Researcher: The target is a TfoX/Sxy family protein from Chryseobacterium: MYNEQLVNRIRETLMHENNVIEKKMFQGLSFMVDDKLCIGVRNEEILCRIDPQQAELELEKEYCRPMIHGKRVAKGYIFVSKEGYHKNKDFQYYIDLCLAYNKVVQKAKKK

The starting design is an antibody Fv: VH: EVQLQQSGPELVKPGASVKISCKASGYTFTTYYMNWVKQSHGKNLEWIGLIDPDDGDTRYNQKFKGKATLTVDKSSRTAYMELLSLTSEDSAVYYCARLMRKSKKMDVWGAGTTVTVSS VL: DIQMTQTTSSLSASLGDRVTISCRASQDIIVAVHWYQQKPDGTVNLLIFYAVILRSGVPSRFSGSGSGTDYSLTISNLEQEDIATYFCQQAFPEPYTFGGGTKLEIK

Co-folded model of the target and the binder:
């Protein structure tokens, strides 16, 4: 389940990326950039794949929570609730974190 | 810097009431829950309840309903806990702690307020 | 109410040691466990949240692990400042509950 207005907002921020594929994943919609999960939507939350050390800092924030996968914390994945991305500059901040990590995640570095 | 400054120690008689305070600074007071924790005999920690400073809504541990009353004053960024009908079992250190709405972690604690009920 | 059990109430170790403090929940709490350090002066610090995430500013010698009902806090390379009582807290349902604490002493 995912909010269509939020999905469209993400589409607009990713329109300059060349290899973007949308897939239904994690009970929502995920955006794959260069065949790697970059950002997702579940209900009104955004799922961000970011540098794992940065994720620990973001998880200290009020409106961020970890992704639980296989009964374990998925390192580098955070959910940001609506209150955390409501302002346009905060929304762009999380998009930028996702795109920056997407460029350096292990698959991108292997050629 | 995020800080919670608690009022000083209280020496009170059985049957009386006491109201202790917790003044917040360094963050937007209404963004986080404020909650209170009792520490008995220097070891056992018990959650008393929380208050949402934005609207004053409260939730209590059933054990402390009727014993503790939580309030806030937004203008002074201060949380209060009143303890009623004090007995020797209420002698403890009482902490206020900022509570995250999603994770329910208590990321900032006050220094504690010692309440001593003497007969 | 969920009971959190720290079976070791007191623990003595040497500087430089690795110690592990255990915490067991009466039911699965899906990594909703936080760890606190209470110094002898009463100061309480959050160390670890969601069982495994180290709070910024906390030394890397602290770590957390576990899932389901069984959780632990590990302190490697023990230092004098680590003299404290350590508490786990479940954050799954209200009322939030704490373990009984493990007092760490340096011999």
């Amino acid at each position: 389940m995912y909010n269509e207005q939020l999905v469209n907002r993400i589409r607009e921020t990713l329109m300059h990326e060349n290899n973007v594929i949308e897939k239904k994943m994690f009970q929502g919609l995920s955006f794959m950039v260069d065949d790697k999960l970059c950002i997702g939507v579940r209900n009104e939350e955004i799922l961000c794949r970011i540098d794992p050390q940065q994720a620990e800092l973001e998880l200290e924030k009020e409106y961020c929570r970890p992704m639980i996968h296989g009964k374990r914390v998925a390192k580098g994945y955070i959910f940001v609730s609506k209150e955390g991305y409501h302002k346009n500059k905060d929304f762009q901040y999380y998009i930028d974190l996702c795109l920056a990590y997407n460029k350096v995640v292990q698959k991108a570095k292997k050629k | 810097e995020v800080q919670l400054q608690q009022s000083g120690p209280e020496l009170v008689k059985p049957g009386a009431s006491v109201k202790i305070s917790c003044k917040a600074s360094g963050y937007t007071f209404t963004t986080y829950y404020m909650n209170w924790v009792k520490q008995s005999h220097g070891k056992n920690l018990e959650w008393i309840g929380l208050i949402d400073p934005d609207d004053g809504d409260t939730r209590y541990n059933q054990k402390f309903k009727g014993k503790a009353t939580l309030t806030v004053d937004k203008s002074s960024r201060t949380a209060y806990m009143e303890l009623l009908s004090l007995t020797s079992e209420d002698s403890a250190v009482y902490y206020c702690a900022r509570l995250m709405r999603k994770s329910k972690k208590m990321d900032v604690w006050g220094a504690g307020t010692t309440v001593t009920v003497s007969s | 109410d969920i009971q959190m059990t720290q079976t070791t109430s007191s623990l003595s170790a040497s500087l430089g040691d690795r110690v592990t403090i255990s915490c067991r929940a009466s039911q699965d709490i899906i990594v909703a466990v936080h760890w606190y350090q209470q110094k002898p002066d009463g100061t309480v610090n959050l160390l670890i949240f969601y069982a495994v995430i180290l709070r910024s500013g906390v030394p890397s010698r602290f770590s957390g692990s576990g899932s389901g009902t069984d959780y632990s806090l590990t302190i490697s390379n023990l230092e004098q400042e680590d003299i404290a009582t350590y508490f786990c807290q479940q954050a799954f349902p209200e009322p939030y509950t704490f373990g009984g604490g493990t007092k760490l002493e340096i011999k």

How does it sit on the target?

Modeller: All structures and binding effects here are computed predictions, not experimental findings. H: and L: mark the binder's heavy and light chains, and target residues have no prefix. Numbering runs sequentially along each chain rather than following an antibody scheme.

The heavy chain gathers around a target loop. H:Y32 in CDR-H1 lies against E62, while in CDR-H3, H:M100 touches K61 and E62, and H:R101 holds E62 by a salt bridge and a backbone hydrogen bond. H:K105 hydrogen-bonds to the backbone of L59 in the adjoining helix.

The light chain meets that helix too: L:F49 rests on L59 and E60, L:I53 touches E56, and L:S56 hydrogen-bonds to E60. Further along, L:Y50 meets P66, L:V31 meets I68, L:V52 meets V73, and L:D28 forms a salt bridge with K71.

Researcher: Call the best design so far the template. In the first round, is binding impaired by H:M100L?

Modeller: No, it's predicted to be preserved, and the template stays as it is. Leucine keeps methionine's contact with E62 and gives up K61. Both side chains are hydrophobic and similar in size, and reaching K61 seems to add little.

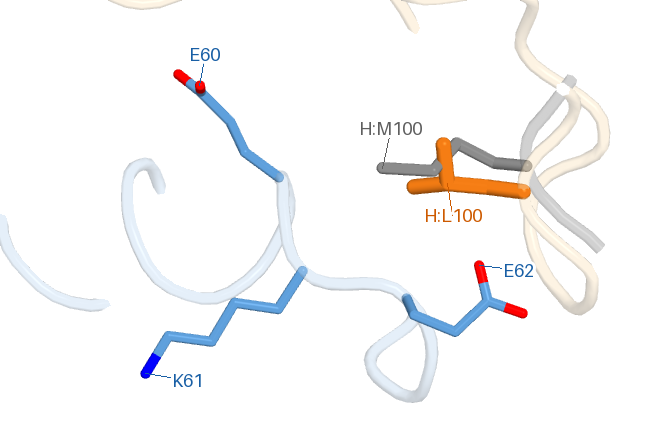
H:M100L beside target E60, K61 and E62, with the old side chain gray, the new one orange and target residues blue. These views use one predicted model apiece and draw its polar contacts as dashes; the text goes by what most predictions agree on, which may be fewer bonds.

Researcher: Does L:V52I, in CDR-L2, make this a weaker binder?

Modeller: Not weaker, just about equivalent in the prediction. Isoleucine still touches V73 and, being one carbon larger, also reaches K75. The added contact brings no evident benefit, so the template keeps valine.

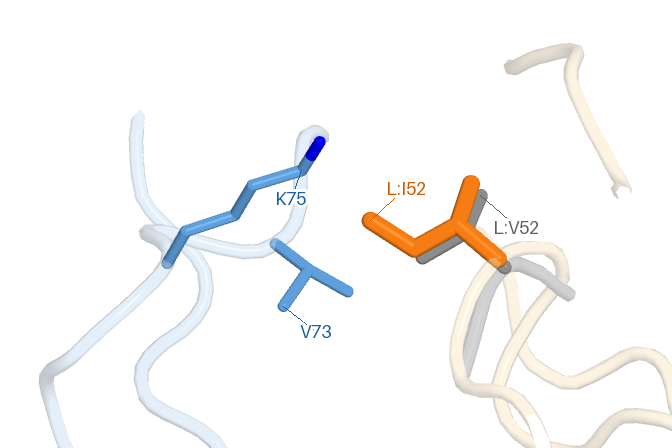
L:V52I with target V73 and K75.

Researcher: Predict the consequence of H:K105M + L:I30Y + L:Y50I + L:S56Y for target engagement.

Modeller: Probably far weaker engagement, so none is kept. In the template, H:K105 and L:S56 hydrogen-bond to the helix, L:Y50 in CDR-L2 covers P66, and L:I30 in CDR-L1 grazes I68. The variant cannot be placed reliably, leaving its contacts unknown. Losing the lysine's amine, removing a ring from against proline or crowding E60 with tyrosine could each hurt, but this round cannot separate them.

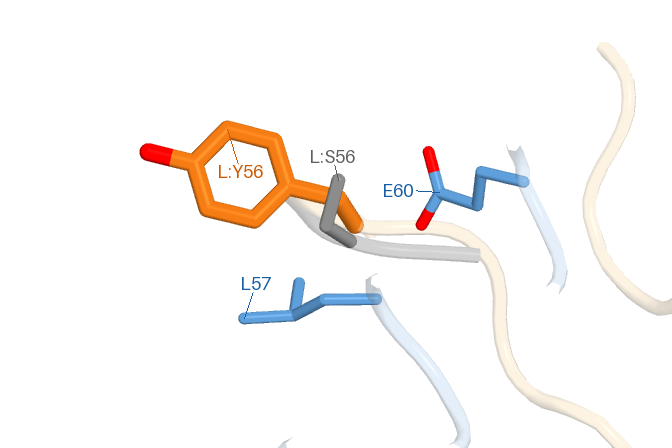
L:S56Y near target L57 and E60, with the variant laid onto the template's pose.

Researcher: Would H:Y32S make the binder better?

Modeller: Probably, yes, and by a large predicted margin. Tyrosine only leans on E62, whereas serine hydrogen-bonds to it. In CDR-H3, H:R101 and H:K102 also gain contact with Y63. My inference is that the short side chain puts a hydroxyl where the carboxylate can use it, while removing the ring lets the heavy chain settle closer. This becomes the template.

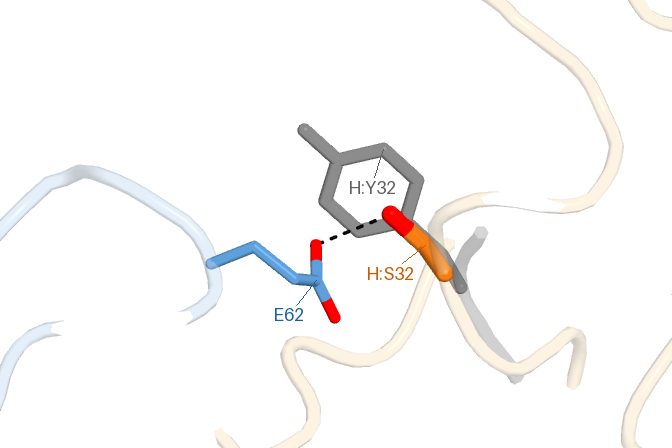
H:Y32S with target E62.

Researcher: In which direction does L:V31R, in CDR-L1, shift affinity?

Modeller: Downward; predicted affinity drops sharply, and valine stays. Valine makes a hydrophobic contact with I68, while the arginine variant finds no dependable position on the target. With K71 and R72 nearby, a long, positively charged side chain plausibly suffers both repulsion and crowding.

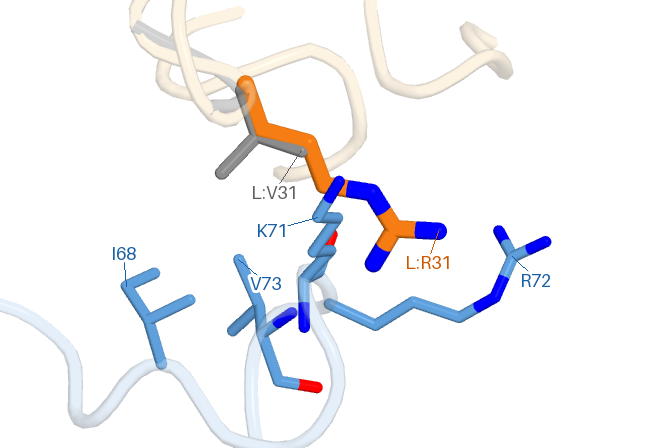
L:V31R overlaid on the template's pose, among target I68, K71, R72 and V73.

Researcher: Which better describes the H:K102M variant: a stronger binder than the template, or a weaker one?

Modeller: Neither; it is modelled to bind about equally. Lysine touches Y63, and methionine keeps that contact while adding R65 on the neighbouring strand. An uncharged side chain should sit more comfortably beside arginine, but no clear gain follows, and the template is unchanged.

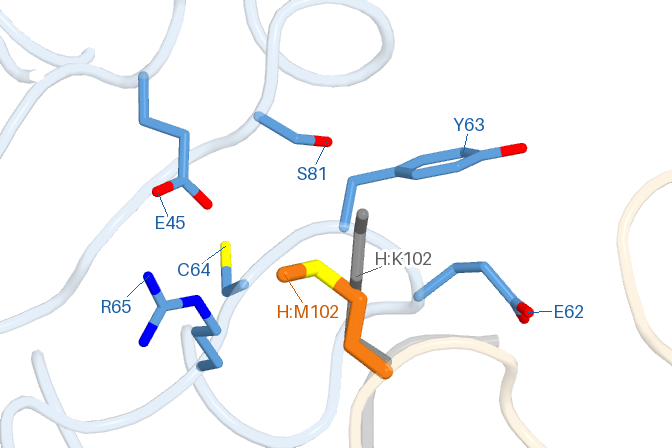
H:K102M with target E45, E62, Y63, C64, R65 and S81.

Researcher: Is binding impaired by L:D28Y, in CDR-L1?

Modeller: Yes, severely impaired in the prediction, so aspartate stays. It pairs with K71 in a salt bridge that neutral tyrosine cannot form. Losing that attraction is a likely cause, although the variant's placement is too uncertain to rule out trouble from the ring's bulk.

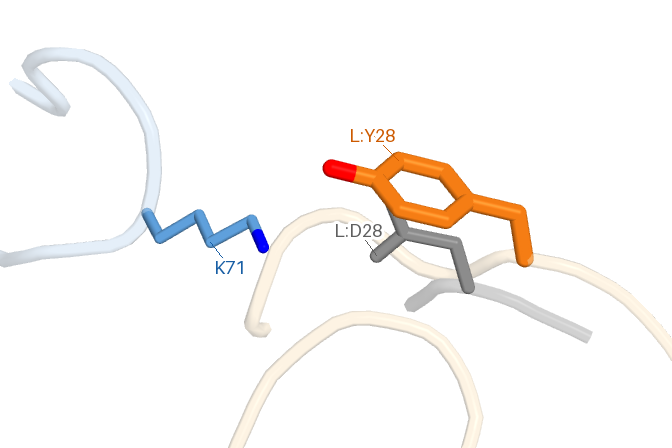
L:D28Y with target K71.

Researcher: Can you tell me whether L:V31M + L:Y50R + L:I53V + L:S56Y makes a weaker binder?

Modeller: Yes, it is predicted to be far weaker, and the template stands. The binder sits differently. Positions L:31 and L:50 lose I68 and P66 without finding lasting partners, and L:53 moves from E56 to V73. In place of serine's hydrogen bonds to E60, L:Y56 lies against P52 and Q53 and makes a backbone hydrogen bond to E56. These new contacts apparently fail to replace the old ones, though no single swap can be blamed.

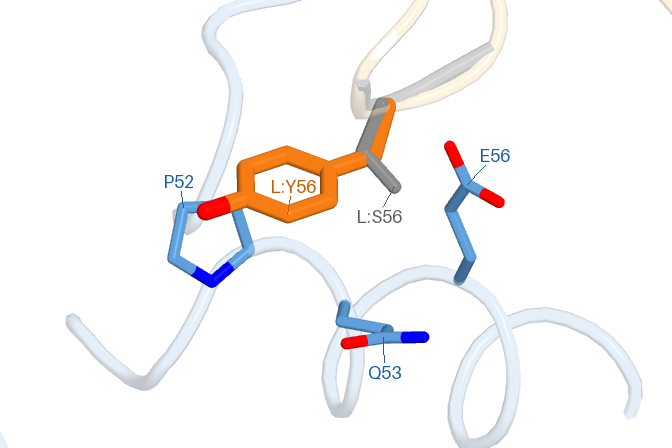
L:S56Y with target P52, Q53 and E56, with the template laid onto the variant's pose.

Researcher: What does H:M100L + H:K102M + L:V31L + L:P93S do to target engagement?

Modeller: The prediction is stronger engagement, and all four swaps enter the template. H:L100 keeps the E62 contact, and H:M102 adds R65 to Y63. L:L31 retains I68 and extends to R72, while the framework residue L:S67 gains contact with K71. Position L:93, in CDR-L3, has no stable contact as either proline or serine.

The two heavy-chain swaps each look neutral alone, which suggests a contribution from the light chain or from the combination. Leucine's longer hydrophobic reach at L:31 is one candidate, but it is not isolated.

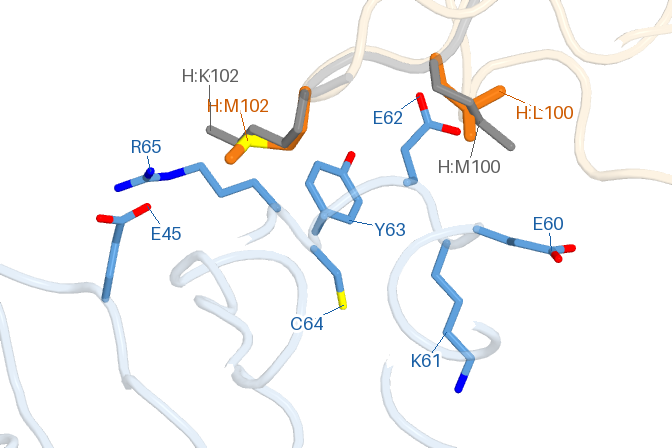
H:K102M and H:M100L with target E45 and E60 through R65.

Researcher: Would L:I53D, in CDR-L2, make the binder better?

Modeller: Probably not; it looks far worse in the prediction, and isoleucine stays. Isoleucine rests against E56, whereas the variant has no trustworthy binding geometry. Aspartate removes hydrophobic surface and would put a negative charge beside that glutamate, either of which could explain the loss.

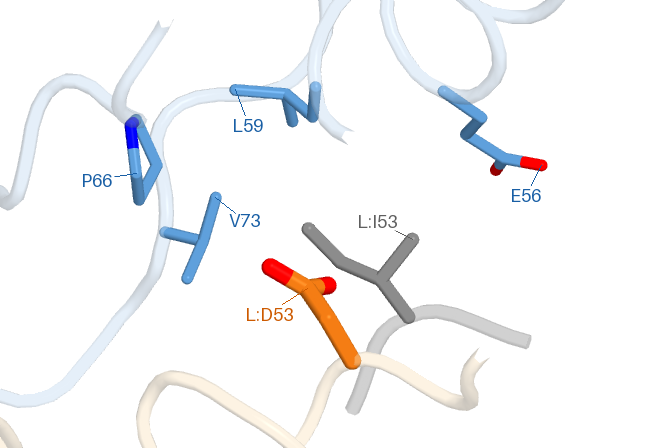
L:I53D with target E56, L59, P66 and V73.

Researcher: Predict the direction in which L:I30N shifts affinity.

Modeller: Neither direction; affinity is expected to stay about the same. Isoleucine and asparagine both just brush I68, so this position seems peripheral enough to accept a polar side chain. The swap is not carried forward.

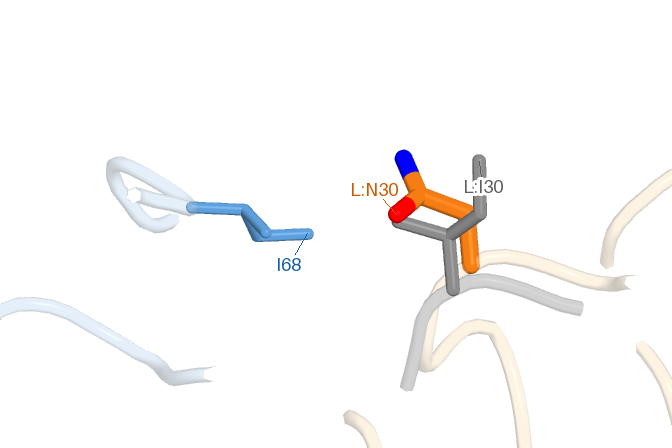
L:I30N with target I68.

Researcher: Is the H:L100I variant a stronger binder than the template, or a weaker one?

Modeller: A stronger binder, as modelled, and it becomes the template. Both isomers touch E62, but with isoleucine, H:M102 gains a backbone-to-backbone hydrogen bond with that same glutamate. Isoleucine branches closer to the main chain than leucine or methionine does, so it may favor a CDR-H3 shape that lines up this bond.

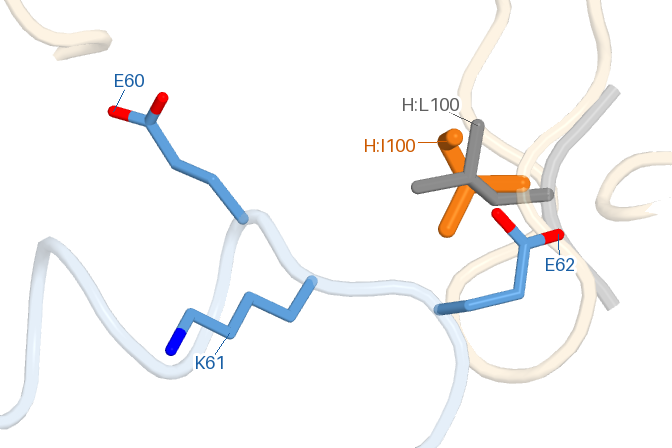
H:L100I with target E60, K61 and E62.

Researcher: Is binding impaired by H:S32R + H:R101H + L:L31I + L:I53K?

Modeller: Yes, predicted binding is greatly impaired, and the template is retained. No reliable arrangement emerges, so I can only reason from the old contacts. H:S32 and H:R101 both bond to E62. Arginine is much bulkier than serine, and histidine, shorter than arginine and mostly neutral, is a poor salt-bridge partner. The light-chain swaps could also disturb contacts with I68, R72 and E56. Each swap's share is unknown.

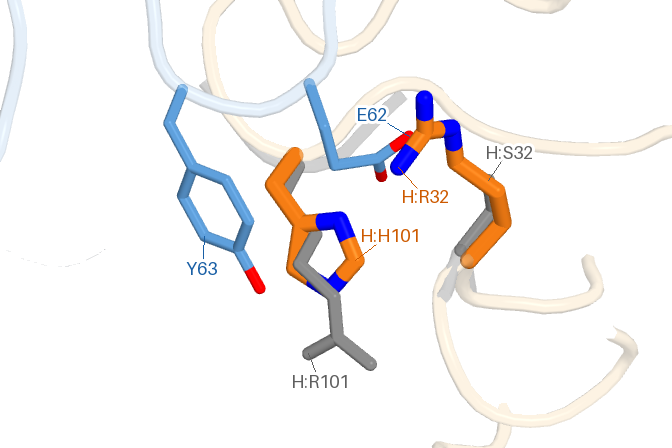
H:R101H and H:S32R overlaid on the template's pose, beside target E62 and Y63.

Researcher: Predict the consequence of H:L99A + H:K105N + L:L31I + L:S56D for engagement.

Modeller: Probably much weaker engagement, so these are set aside. In the template, H:L99 in CDR-H3 skims E62, H:K105 bonds to the backbone of L59 and E60, L:L31 touches I68 and R72, and L:S56 bonds to E60. The variant's contacts cannot be assigned with confidence. Asparagine may be too short to replace lysine, and aspartate may repel E60, but neither swap is examined alone.

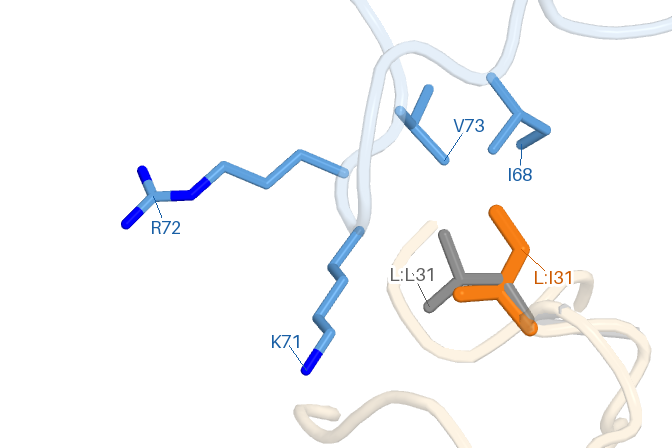
L:L31I overlaid on the template's pose, with target I68, K71, R72 and V73.

Researcher: Would H:S32Y make the binder better?

Modeller: Probably not; it is predicted to be far worse, so serine stays. Restoring tyrosine trades the hydrogen bond to E62 for simple contact. This mirrors the earlier round at this position and suggests that serine still matters after the changes to CDR-H3.

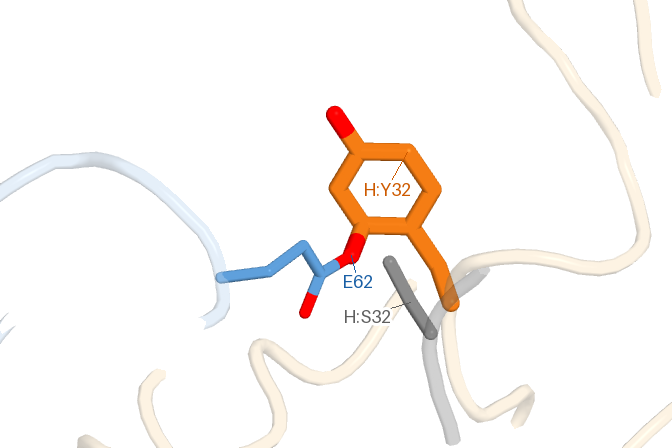
H:S32Y with target E62.

Researcher: Which design is best overall?

Modeller: The one carrying H:Y32S + H:M100I + H:K102M + L:V31L + L:P93S. Its interface is modelled with confidence, and it is predicted to bind far better than the starting design. Its sequence is: VH: EVQLQQSGPELVKPGASVKISCKASGYTFTTSYMNWVKQSHGKNLEWIGLIDPDDGDTRYNQKFKGKATLTVDKSSRTAYMELLSLTSEDSAVYYCARLIRMSKKMDVWGAGTTVTVSS VL: DIQMTQTTSSLSASLGDRVTISCRASQDIILAVHWYQQKPDGTVNLLIFYAVILRSGVPSRFSGSGSGTDYSLTISNLEQEDIATYFCQQAFSEPYTFGGGTKLEIK

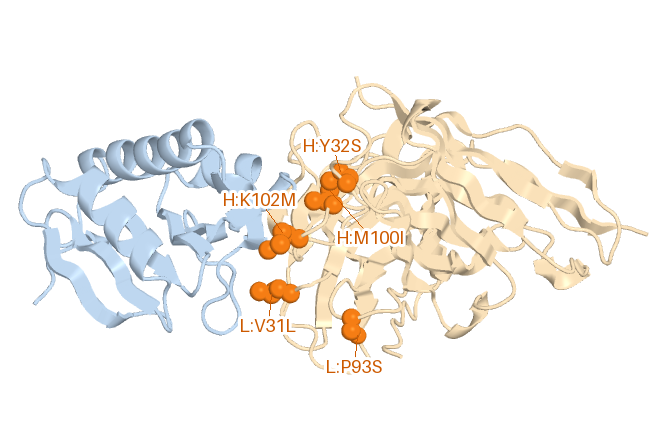
The whole final complex, with the target pale blue, the binder pale orange and side chains that differ from the start as orange spheres.

Researcher: What does this target want from a binder?

Modeller: The predictions favor surrounding E62 with polar bonds: a small hydrogen-bond donor at H:32, arginine at H:101 for the salt bridge, and isoleucine at H:100, which appears to help the H:102 backbone join in. Along the helix, they favor keeping the hydrogen bonds of H:K105 and L:S56, although that evidence comes only from combined swaps.

The favored light chain offers hydrophobic and aromatic surfaces, with leucine at L:31 against I68 and R72, isoleucine at L:53 against E56, and the rings of L:F49 and L:Y50. Aspartate is preferred to tyrosine at L:28, though its salt bridge with K71 is not among the final design's contacts. Positions L:30 and L:52 tolerate the swaps tried without gaining from them.

The predictions argue against tyrosine at H:32 and against placing like charges together, as with arginine at L:31 near K71 and R72, or aspartate at L:53 beside E56.